# Side-chain replacements in a minibinder against a bS18 acetyltransferase

A loop tryptophan marks the binding site on the target, the [ribosomal protein bS18]-alanine N-acetyltransferase from Bacillota, alongside strands bearing aromatic and acidic side chains. A 94-residue minibinder met this surface mainly through its N-terminal loop and its first and third helices.

Target sequence: MMIRPMTAEDMDAVLIVENACFTDPWSRKSFEDSLNEPSAHLLVMAEDAKAEVTGYCCLYHALDEGEIVNVAVAPEYRQKGYGGALVRALMTLGASLGEKRFFLEVRAGNTAGKRLYGSLGFEMCGIRKGFYTNPKEDAVVMMWEKAPVCQ

Starting binder: GAHVPERFQRAIRALPHLMRLLKEAIEEGASEEVYDEIVRQFREAFRHYPEEFDELLLERVKGMLKQFKEESEKNPIAVKGISKIIELVEELLA

Modelled complex:
């Protein structure tokens, strides 16, 4: 498995995975807008450069904070550590940009997602009520923060 | 996985731009007029996407602005400009 930057050529494969993973999926336009957004960083996971996309993620960079706005692994590739690998790749990229905190939103009932992000050092820091649809559901907001440097 | 619905992405996109404008103004020692324009852009974003700037996001924005204010304590023009933006956020949280 390799992780590489997303390109416009990935869109068909990305949209298949997006529609399989989420009941309120992003449109093609939303992915294209993110690809053209300087503050956004999108990665894909595939077995090699020509293989089908098995997962992807998106980070929005704002000063010393990163918002992880999408993390998806195709259903047949779940439980293999790929979601964690994608998030770690975004966190490494964000750290290189000077980010000290990462935030993400996940459905309140997504126990597997919360466990994954907790294992990476994210902690619950809030709730966004009614954030999701189909069904209506709160989001849990989780935050990762770089340990303070004591000089 | 983690997922921000499409309808909330406008604030997510606007915020990096607004914060970059503010950071650049601070670093360049910008005039009061530059800060006034940045204040207007923050106000317009908050008015245009009110449901996307919910209480939790507004608290994060306020935290970042307070950090900028502390880091700019020796620049009274910056402190004044940043304080106006903090006042906008506090009005929305009230």
């Amino acid at each position: 498995m390799m992780i590489r930057p997303m390109t416009a050529e990935d869109m068909d494969a990305v949209l298949i995975v997006e529609n399989a993973c989420f009941t309120d999926p992003w449109s093609r336009k939303s992915f294209e807008d993110s690809l053209n957004e300087p503050s956004a960083h999108l990665l894909v996971m595939a077995e090699d450069a020509k293989a089908e996309v098995t997962g992807y993620c998106c980070l929005y960079h704002a000063l010393d904070e990163g918002e992880i706005v999408n993390v998806a692994v195709a259903p047949e590739y779940r439980q293999k550590g790929y979601g964690g690998a994608l998030v770690r790749a975004l966190m490494t990229l964000g750290a290189s940009l000077g980010e000290k905190r990462f935030f993400l939103e996940v459905r309140a009932g997504n126990t597997a997602g919360k466990r994954l992000y907790g294992s990476l050092g994210f902690e619950m820091c809030g709730i966004r009520k009614g954030f999701y649809t189909n069904p209506k559901e709160d989001a849990v907001v989780m935050m990762w923060e770089k340990a303070p440097v004591c000089q | 996985g983690a997922h921000v619905p499409e309808r909330f992405q406008r604030a997510i996109r606007a915020l990096p731009h607004l914060m970059r404008l503010l950071k650049e103004a601070i670093e360049e020692g910008a005039s009061e007029e530059v800060y006034d324009e940045i204040v207007r852009q923050f106000r317009e974003a908050f008015r245009h996407y009110p449901e996307e700037f919910d209480e939790l996001l507004l608290e994060r924005v306020k935290g970042m602005l307070k950090q900028f204010k502390e880091e700019s304590e020796k620049n009274p023009i910056a402190v004044k400009g940043i304080s106006k933006i903090i006042e906008l956020v506090e009005e929305l949280l009230a």

All structures and binding effects here were computed, not measured, and would need confirming by experiment.

## 1. R7→G and I12→M

In binder helix 1, R7 formed a salt bridge with target D24 and hydrogen-bonded to the target F131 backbone, while I12 rested on target Y60 and V69. Compared with the start, the predicted binding outcome was a gain. G7 had no steady contact, M12 lay against target E67, and binder V4 picked up target E105 and F131. Neither replacement could be credited alone, and both were carried forward in the incumbent, the best design so far.

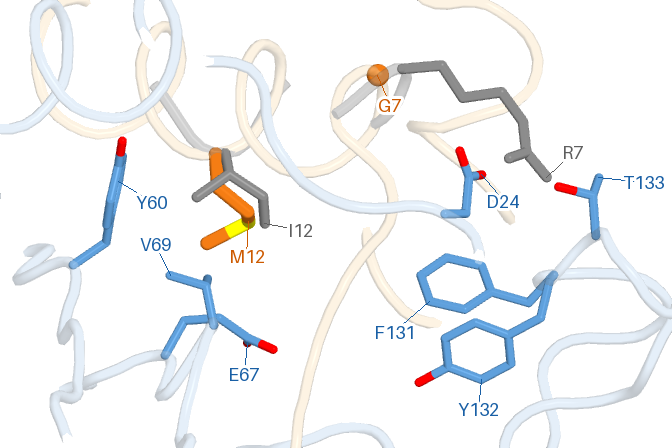
R7→G and I12→M, with old side chains gray, new ones orange, and target residues including D24, Y60, E67 and F131 blue. Each close-up shows one of several predicted models, with close polar atoms joined by dashes; a bond that most other predictions lack is treated as absent in the text.

## 2. Q9→F

Binder Q9, in helix 1, touched target W26 and hydrogen-bonded to target S30, S34 and Y60. With Q9→F, modelled binding appeared greatly diminished. The ring lay against target W26, S30 and Y60 without hydrogen bonds, suggesting that this hydroxyl-rich patch needed a polar partner.

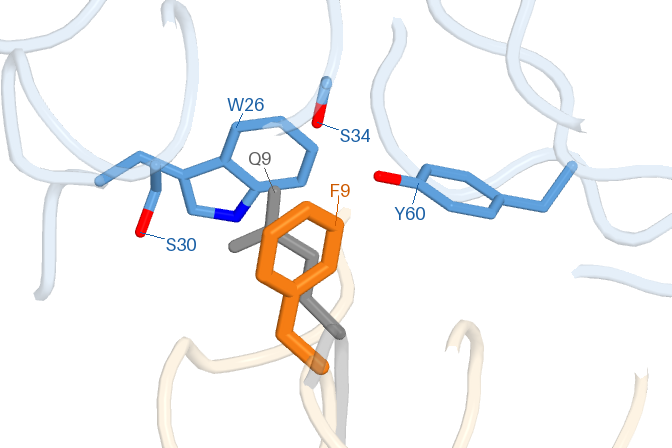
Q9→F among target W26, S30, S34 and Y60.

## 3. H3→W and D54→Q

In the binder's N-terminal loop, H3 hydrogen-bonded to target E18, touched target F22 and held target E105 and Y132 through its backbone. Binder loop residue D54 paired with target R128. This variant was predicted to be far less able to bind. It could not be placed reliably on the target, so contacts could not separate the effect of added bulk from that of lost charge.

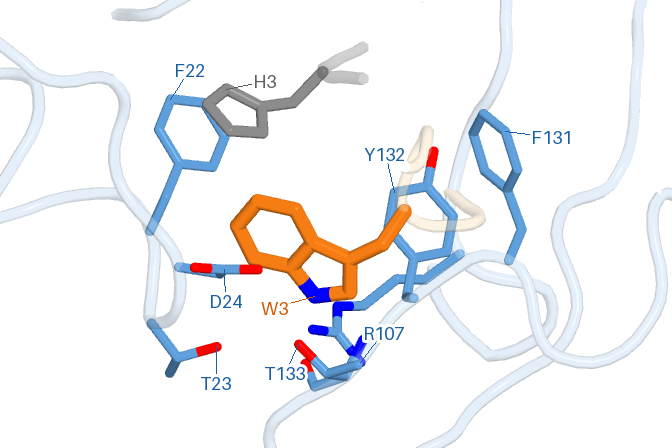
H3→W, laid onto the earlier design's pose, near target F22, D24, R107 and Y132.

## 4. E6→Y and Q9→D

Binder E6, in helix 1, hydrogen-bonded to target S27 and S30, beside the network around binder Q9. The computed outcome for target engagement was a large loss. Y6 touched only target W26, and D9 kept target W26 and S30 but lost S34 and Y60. Thinner hydrogen bonding probably contributed, though either replacement could have dominated.

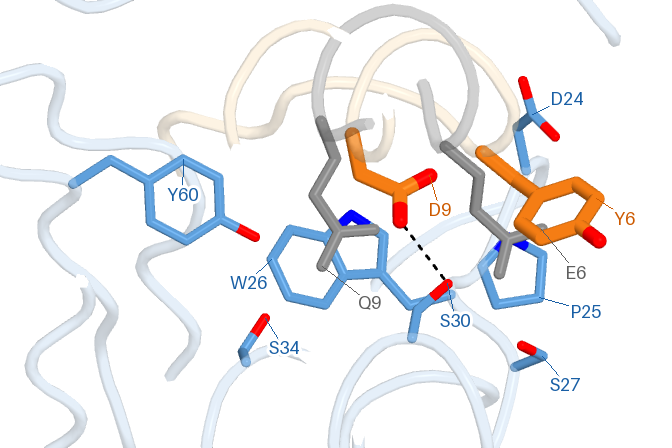
E6→Y and Q9→D near target W26, S27, S30, S34 and Y60.

## 5. P5→F

Binder P5, just ahead of helix 1, nestled against target F131 and Y132. With phenylalanine there, the binder was predicted to underperform the incumbent. F5 retained only target F131. Proline's compact, rigid ring may have fitted the aromatic pair better.

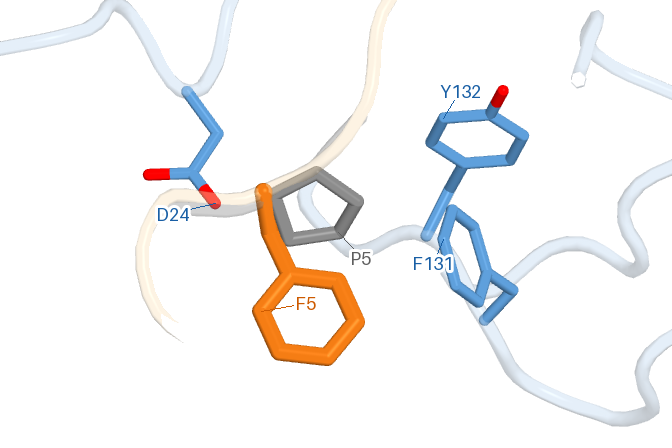
P5→F beside target D24, F131 and Y132.

## 6. A2→W and F8→V

Binder loop residue A2 sat against target V71, L104 and Y117, while F8 in helix 1 contacted target E67, E105, R128 and F131. Per the model, binding moved sharply downward. W2 lost target L104, V8 kept only target F131, and binder H3 lost its backbone bonds to target E105 and Y132. A displaced loop, reduced packing at position 8, or both could have been responsible.

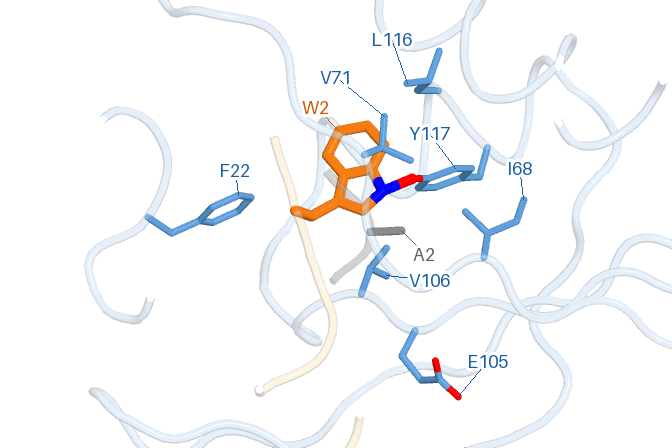
A2→W near target F22, V71, E105 and Y117.

## 7. V4→L

Binder loop residue V4 bonded through its backbone to target W26 and V69, and touched target V69, E105 and F131. Against the incumbent, the predicted result was a large loss. L4 kept the backbone bonds but lost target E105, and binder F8 parted from target E67, E105 and R128. The longer side chain may have crowded F8 aside.

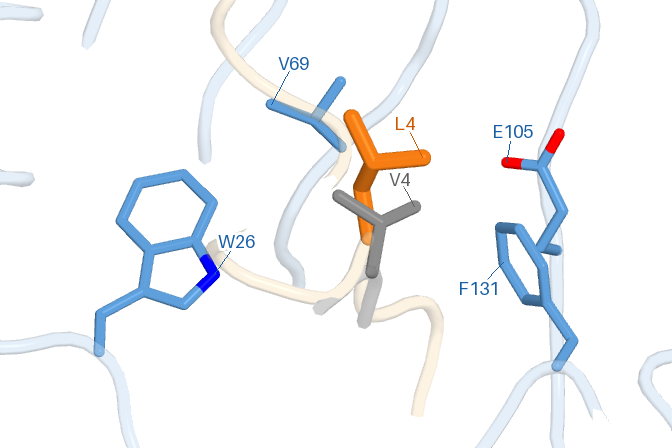
V4→L among target W26, V69, E105 and F131.

## 8. R13→I

Binder R13, in helix 1, formed a salt bridge with target D33, touched target E37 and hydrogen-bonded to target Y60. With R13→I, computed binding appeared essentially unaffected, and the incumbent stayed. I13 still leaned on target E37 and Y60, suggesting that packing mattered more here than charge.

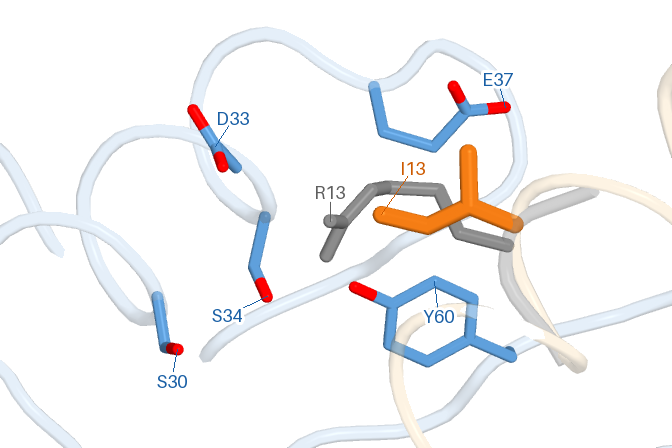
R13→I near target D33, E37 and Y60.

## 9. F68→W

Binder F68, in helix 3, rested on target L63. The tryptophan variant was expected to be much less able to bind. W68 still met target L63, so the contacts did not explain the drop, though the larger ring may have been hard to accommodate.

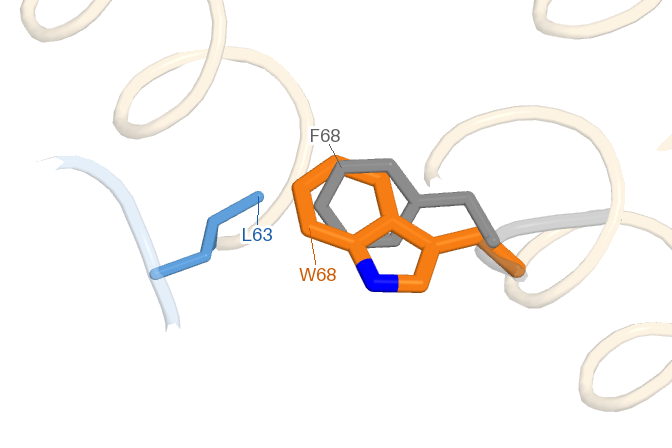
F68→W beside target L63.

## 10. R60→Q

Binder R60, in helix 3, formed salt bridges with target E65 and E67 and lay on target F103, close to the like-charged target R128. The modelled effect on engagement was a heavy loss. Q60 kept target F103 and hydrogen-bonded to target E65, but a neutral amide probably could not substitute for the charge pairing.

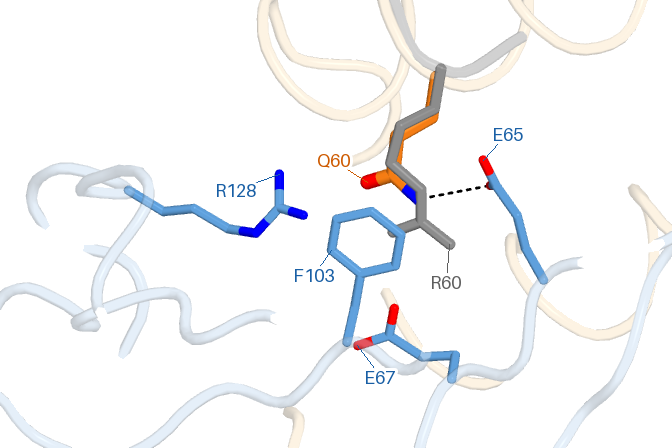
R60→Q among target E65, E67, F103 and R128.

## 11. M12→I and I26→V

In binder helix 1, M12 touched target E67, while I26 had no steady target contact. The variant was predicted to underperform the incumbent by a wide margin. I12 met target Y60 and E67, and V26 remained off the interface. Binder F8 lost target E67 and binder P16 lost target S39, but these shifts did not establish which replacement was costly.

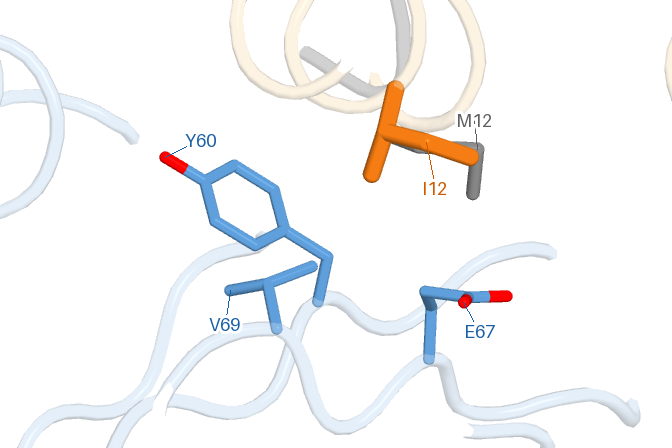
M12→I near target Y60, E67 and V69.

## 12. R60→Y

Tyrosine replaced the binder arginine that bridged target E65 and E67. Modelled binding moved steeply downward. The new side chain touched and hydrogen-bonded to target E65 alone, and binder F8 lost target E67 and E105. The missing positive charge was again a likely cause.

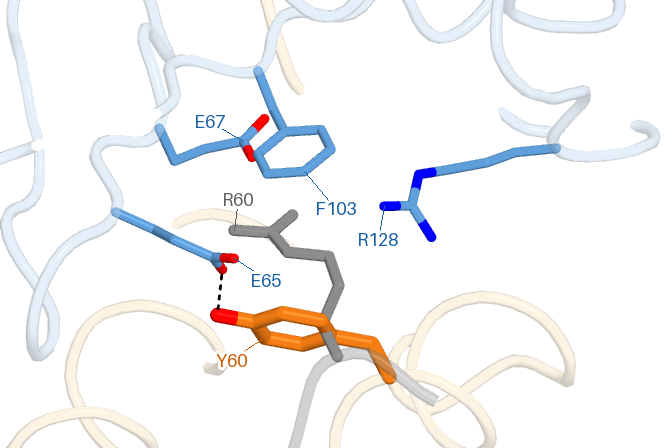
R60→Y among target E65, E67, F103 and R128.

## 13. P16→A

Binder P16 sat within helix 1, against target S39 and A62. Relative to the incumbent, the predicted outcome was a large gain. The A16 backbone hydrogen-bonded to target S39, and binder R13, M19 and R20 gained packing against target D33, A62 and P38, respectively. Proline interrupts helical hydrogen bonding, so its removal plausibly let the helix settle against the target. This variant became the incumbent.

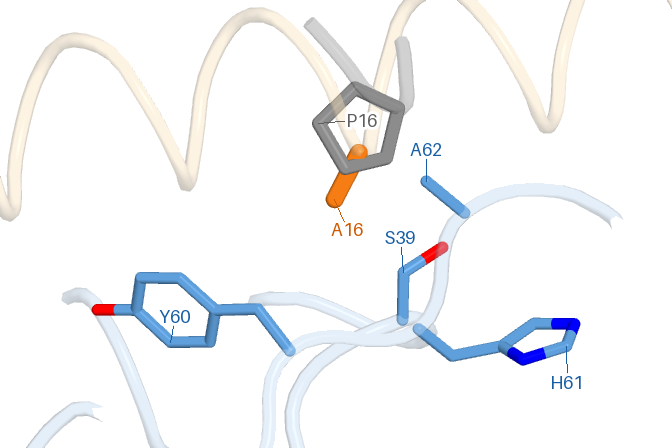
P16→A near target S39, Y60, H61 and A62.

## 14. H3→Y

Binder H3 now hydrogen-bonded to target E18 and touched target F22 and W26. With tyrosine present, predicted binding appeared about the same, and H3 stayed. Y3 lost the E18 bond but lay against target F22, N70 and Y132 with its backbone bonds intact. New packing may have offset the lost polar contact.

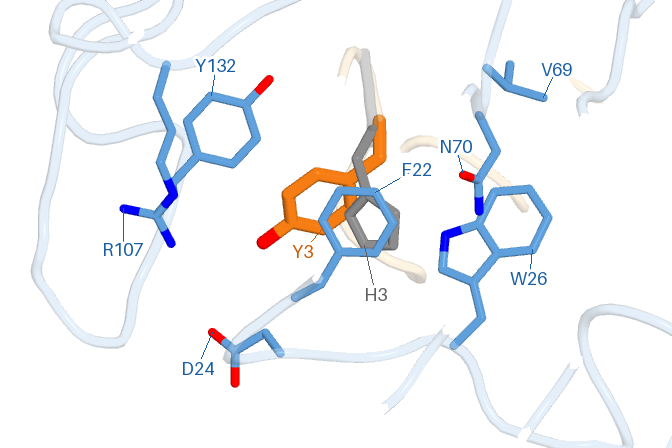
H3→Y near target F22, W26, N70 and Y132.

## 15. L56→F and Q67→R

In binder helix 3, L56 touched target G126 and R128, while Q67 had no steady partner. The variant was expected to be about as able to bind as the incumbent and was not kept. F56 shifted to target F103, C125 and V141, and R67 formed salt bridges with target D64 and E65. Repulsion from nearby target R101, or contacts lost elsewhere, may have cancelled any benefit.

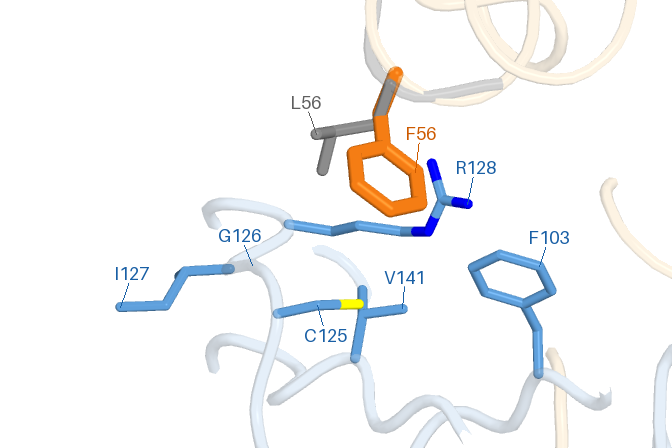
L56→F near target F103, C125, G126, R128 and V141.

## 16. M12→I and F68→L

Binder M12 lay against target Y60 and E67, and binder F68 against target L63. The computed outcome for engagement was no appreciable change, leaving the incumbent in place. Both new side chains kept those partners, although binder Q9 lost hydrogen bonds to target S30 and Y60. Similar hydrophobic packing apparently sufficed, unless opposing effects cancelled.

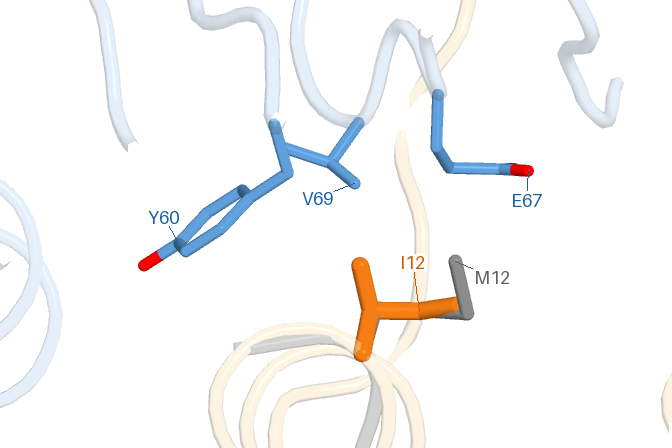
M12→I beside target Y60, E67 and V69.

## 17. R60→I

Binder R60 still paired with target E65 and E67 and rested on target F103. The isoleucine variant was predicted to underperform the incumbent. I60 kept only target F103, which again pointed to the value of the salt bridges.

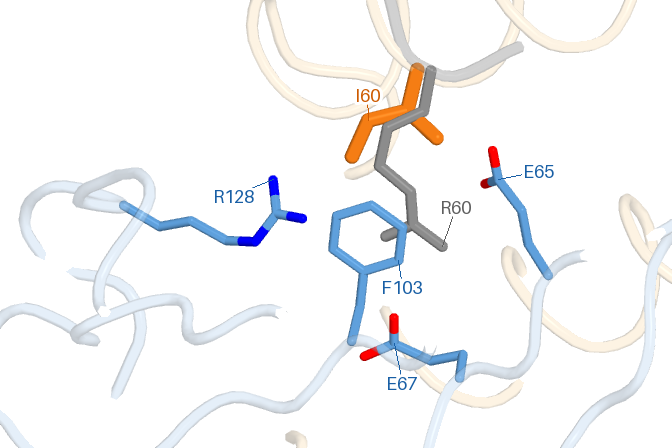
R60→I among target E65, E67, F103 and R128.

## The best design and what the target wants

The best design carried R7→G, I12→M and P16→A, and was predicted to bind far better than the start, with a confidently modelled interface.

Final sequence: GAHVPEGFQRAMRALAHLMRLLKEAIEEGASEEVYDEIVRQFREAFRHYPEEFDELLLERVKGMLKQFKEESEKNPIAVKGISKIIELVEELLA

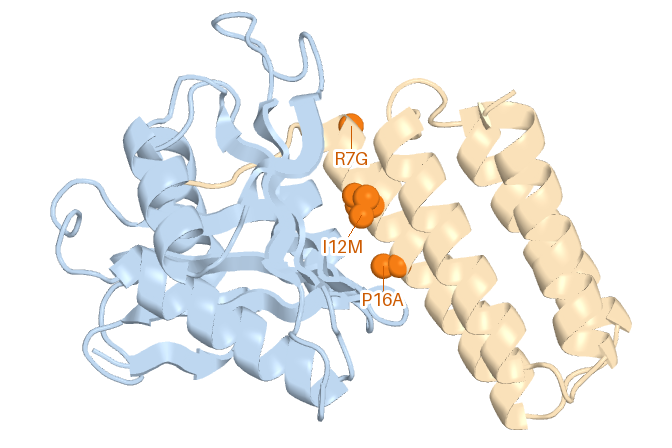
The final complex, with the target pale blue, the binder pale orange and side chains that differ from the start as orange spheres.

The predictions favored compact residues at binder A2, V4 and P5, in a loop held by backbone bonds to target V69, V71 and E105. Binder position 3 accepted histidine or tyrosine. In helix 1, they favored glutamine at 9 for target S30, S34 and Y60, and alanine over proline at 16, while position 13 did not need a charge. In helix 3, they favored arginine at 60 facing target E65 and E67, and a hydrophobic residue smaller than tryptophan at 68 against target L63.

Support for binder A2, E6, G7, F8, M12 and D54 was less direct, because these changed only in paired replacements. The clearest predicted liabilities in the binder were extra bulk at 4, 5 or 68, lost hydrogen bonding at 9, proline at 16 and a neutral side chain at 60.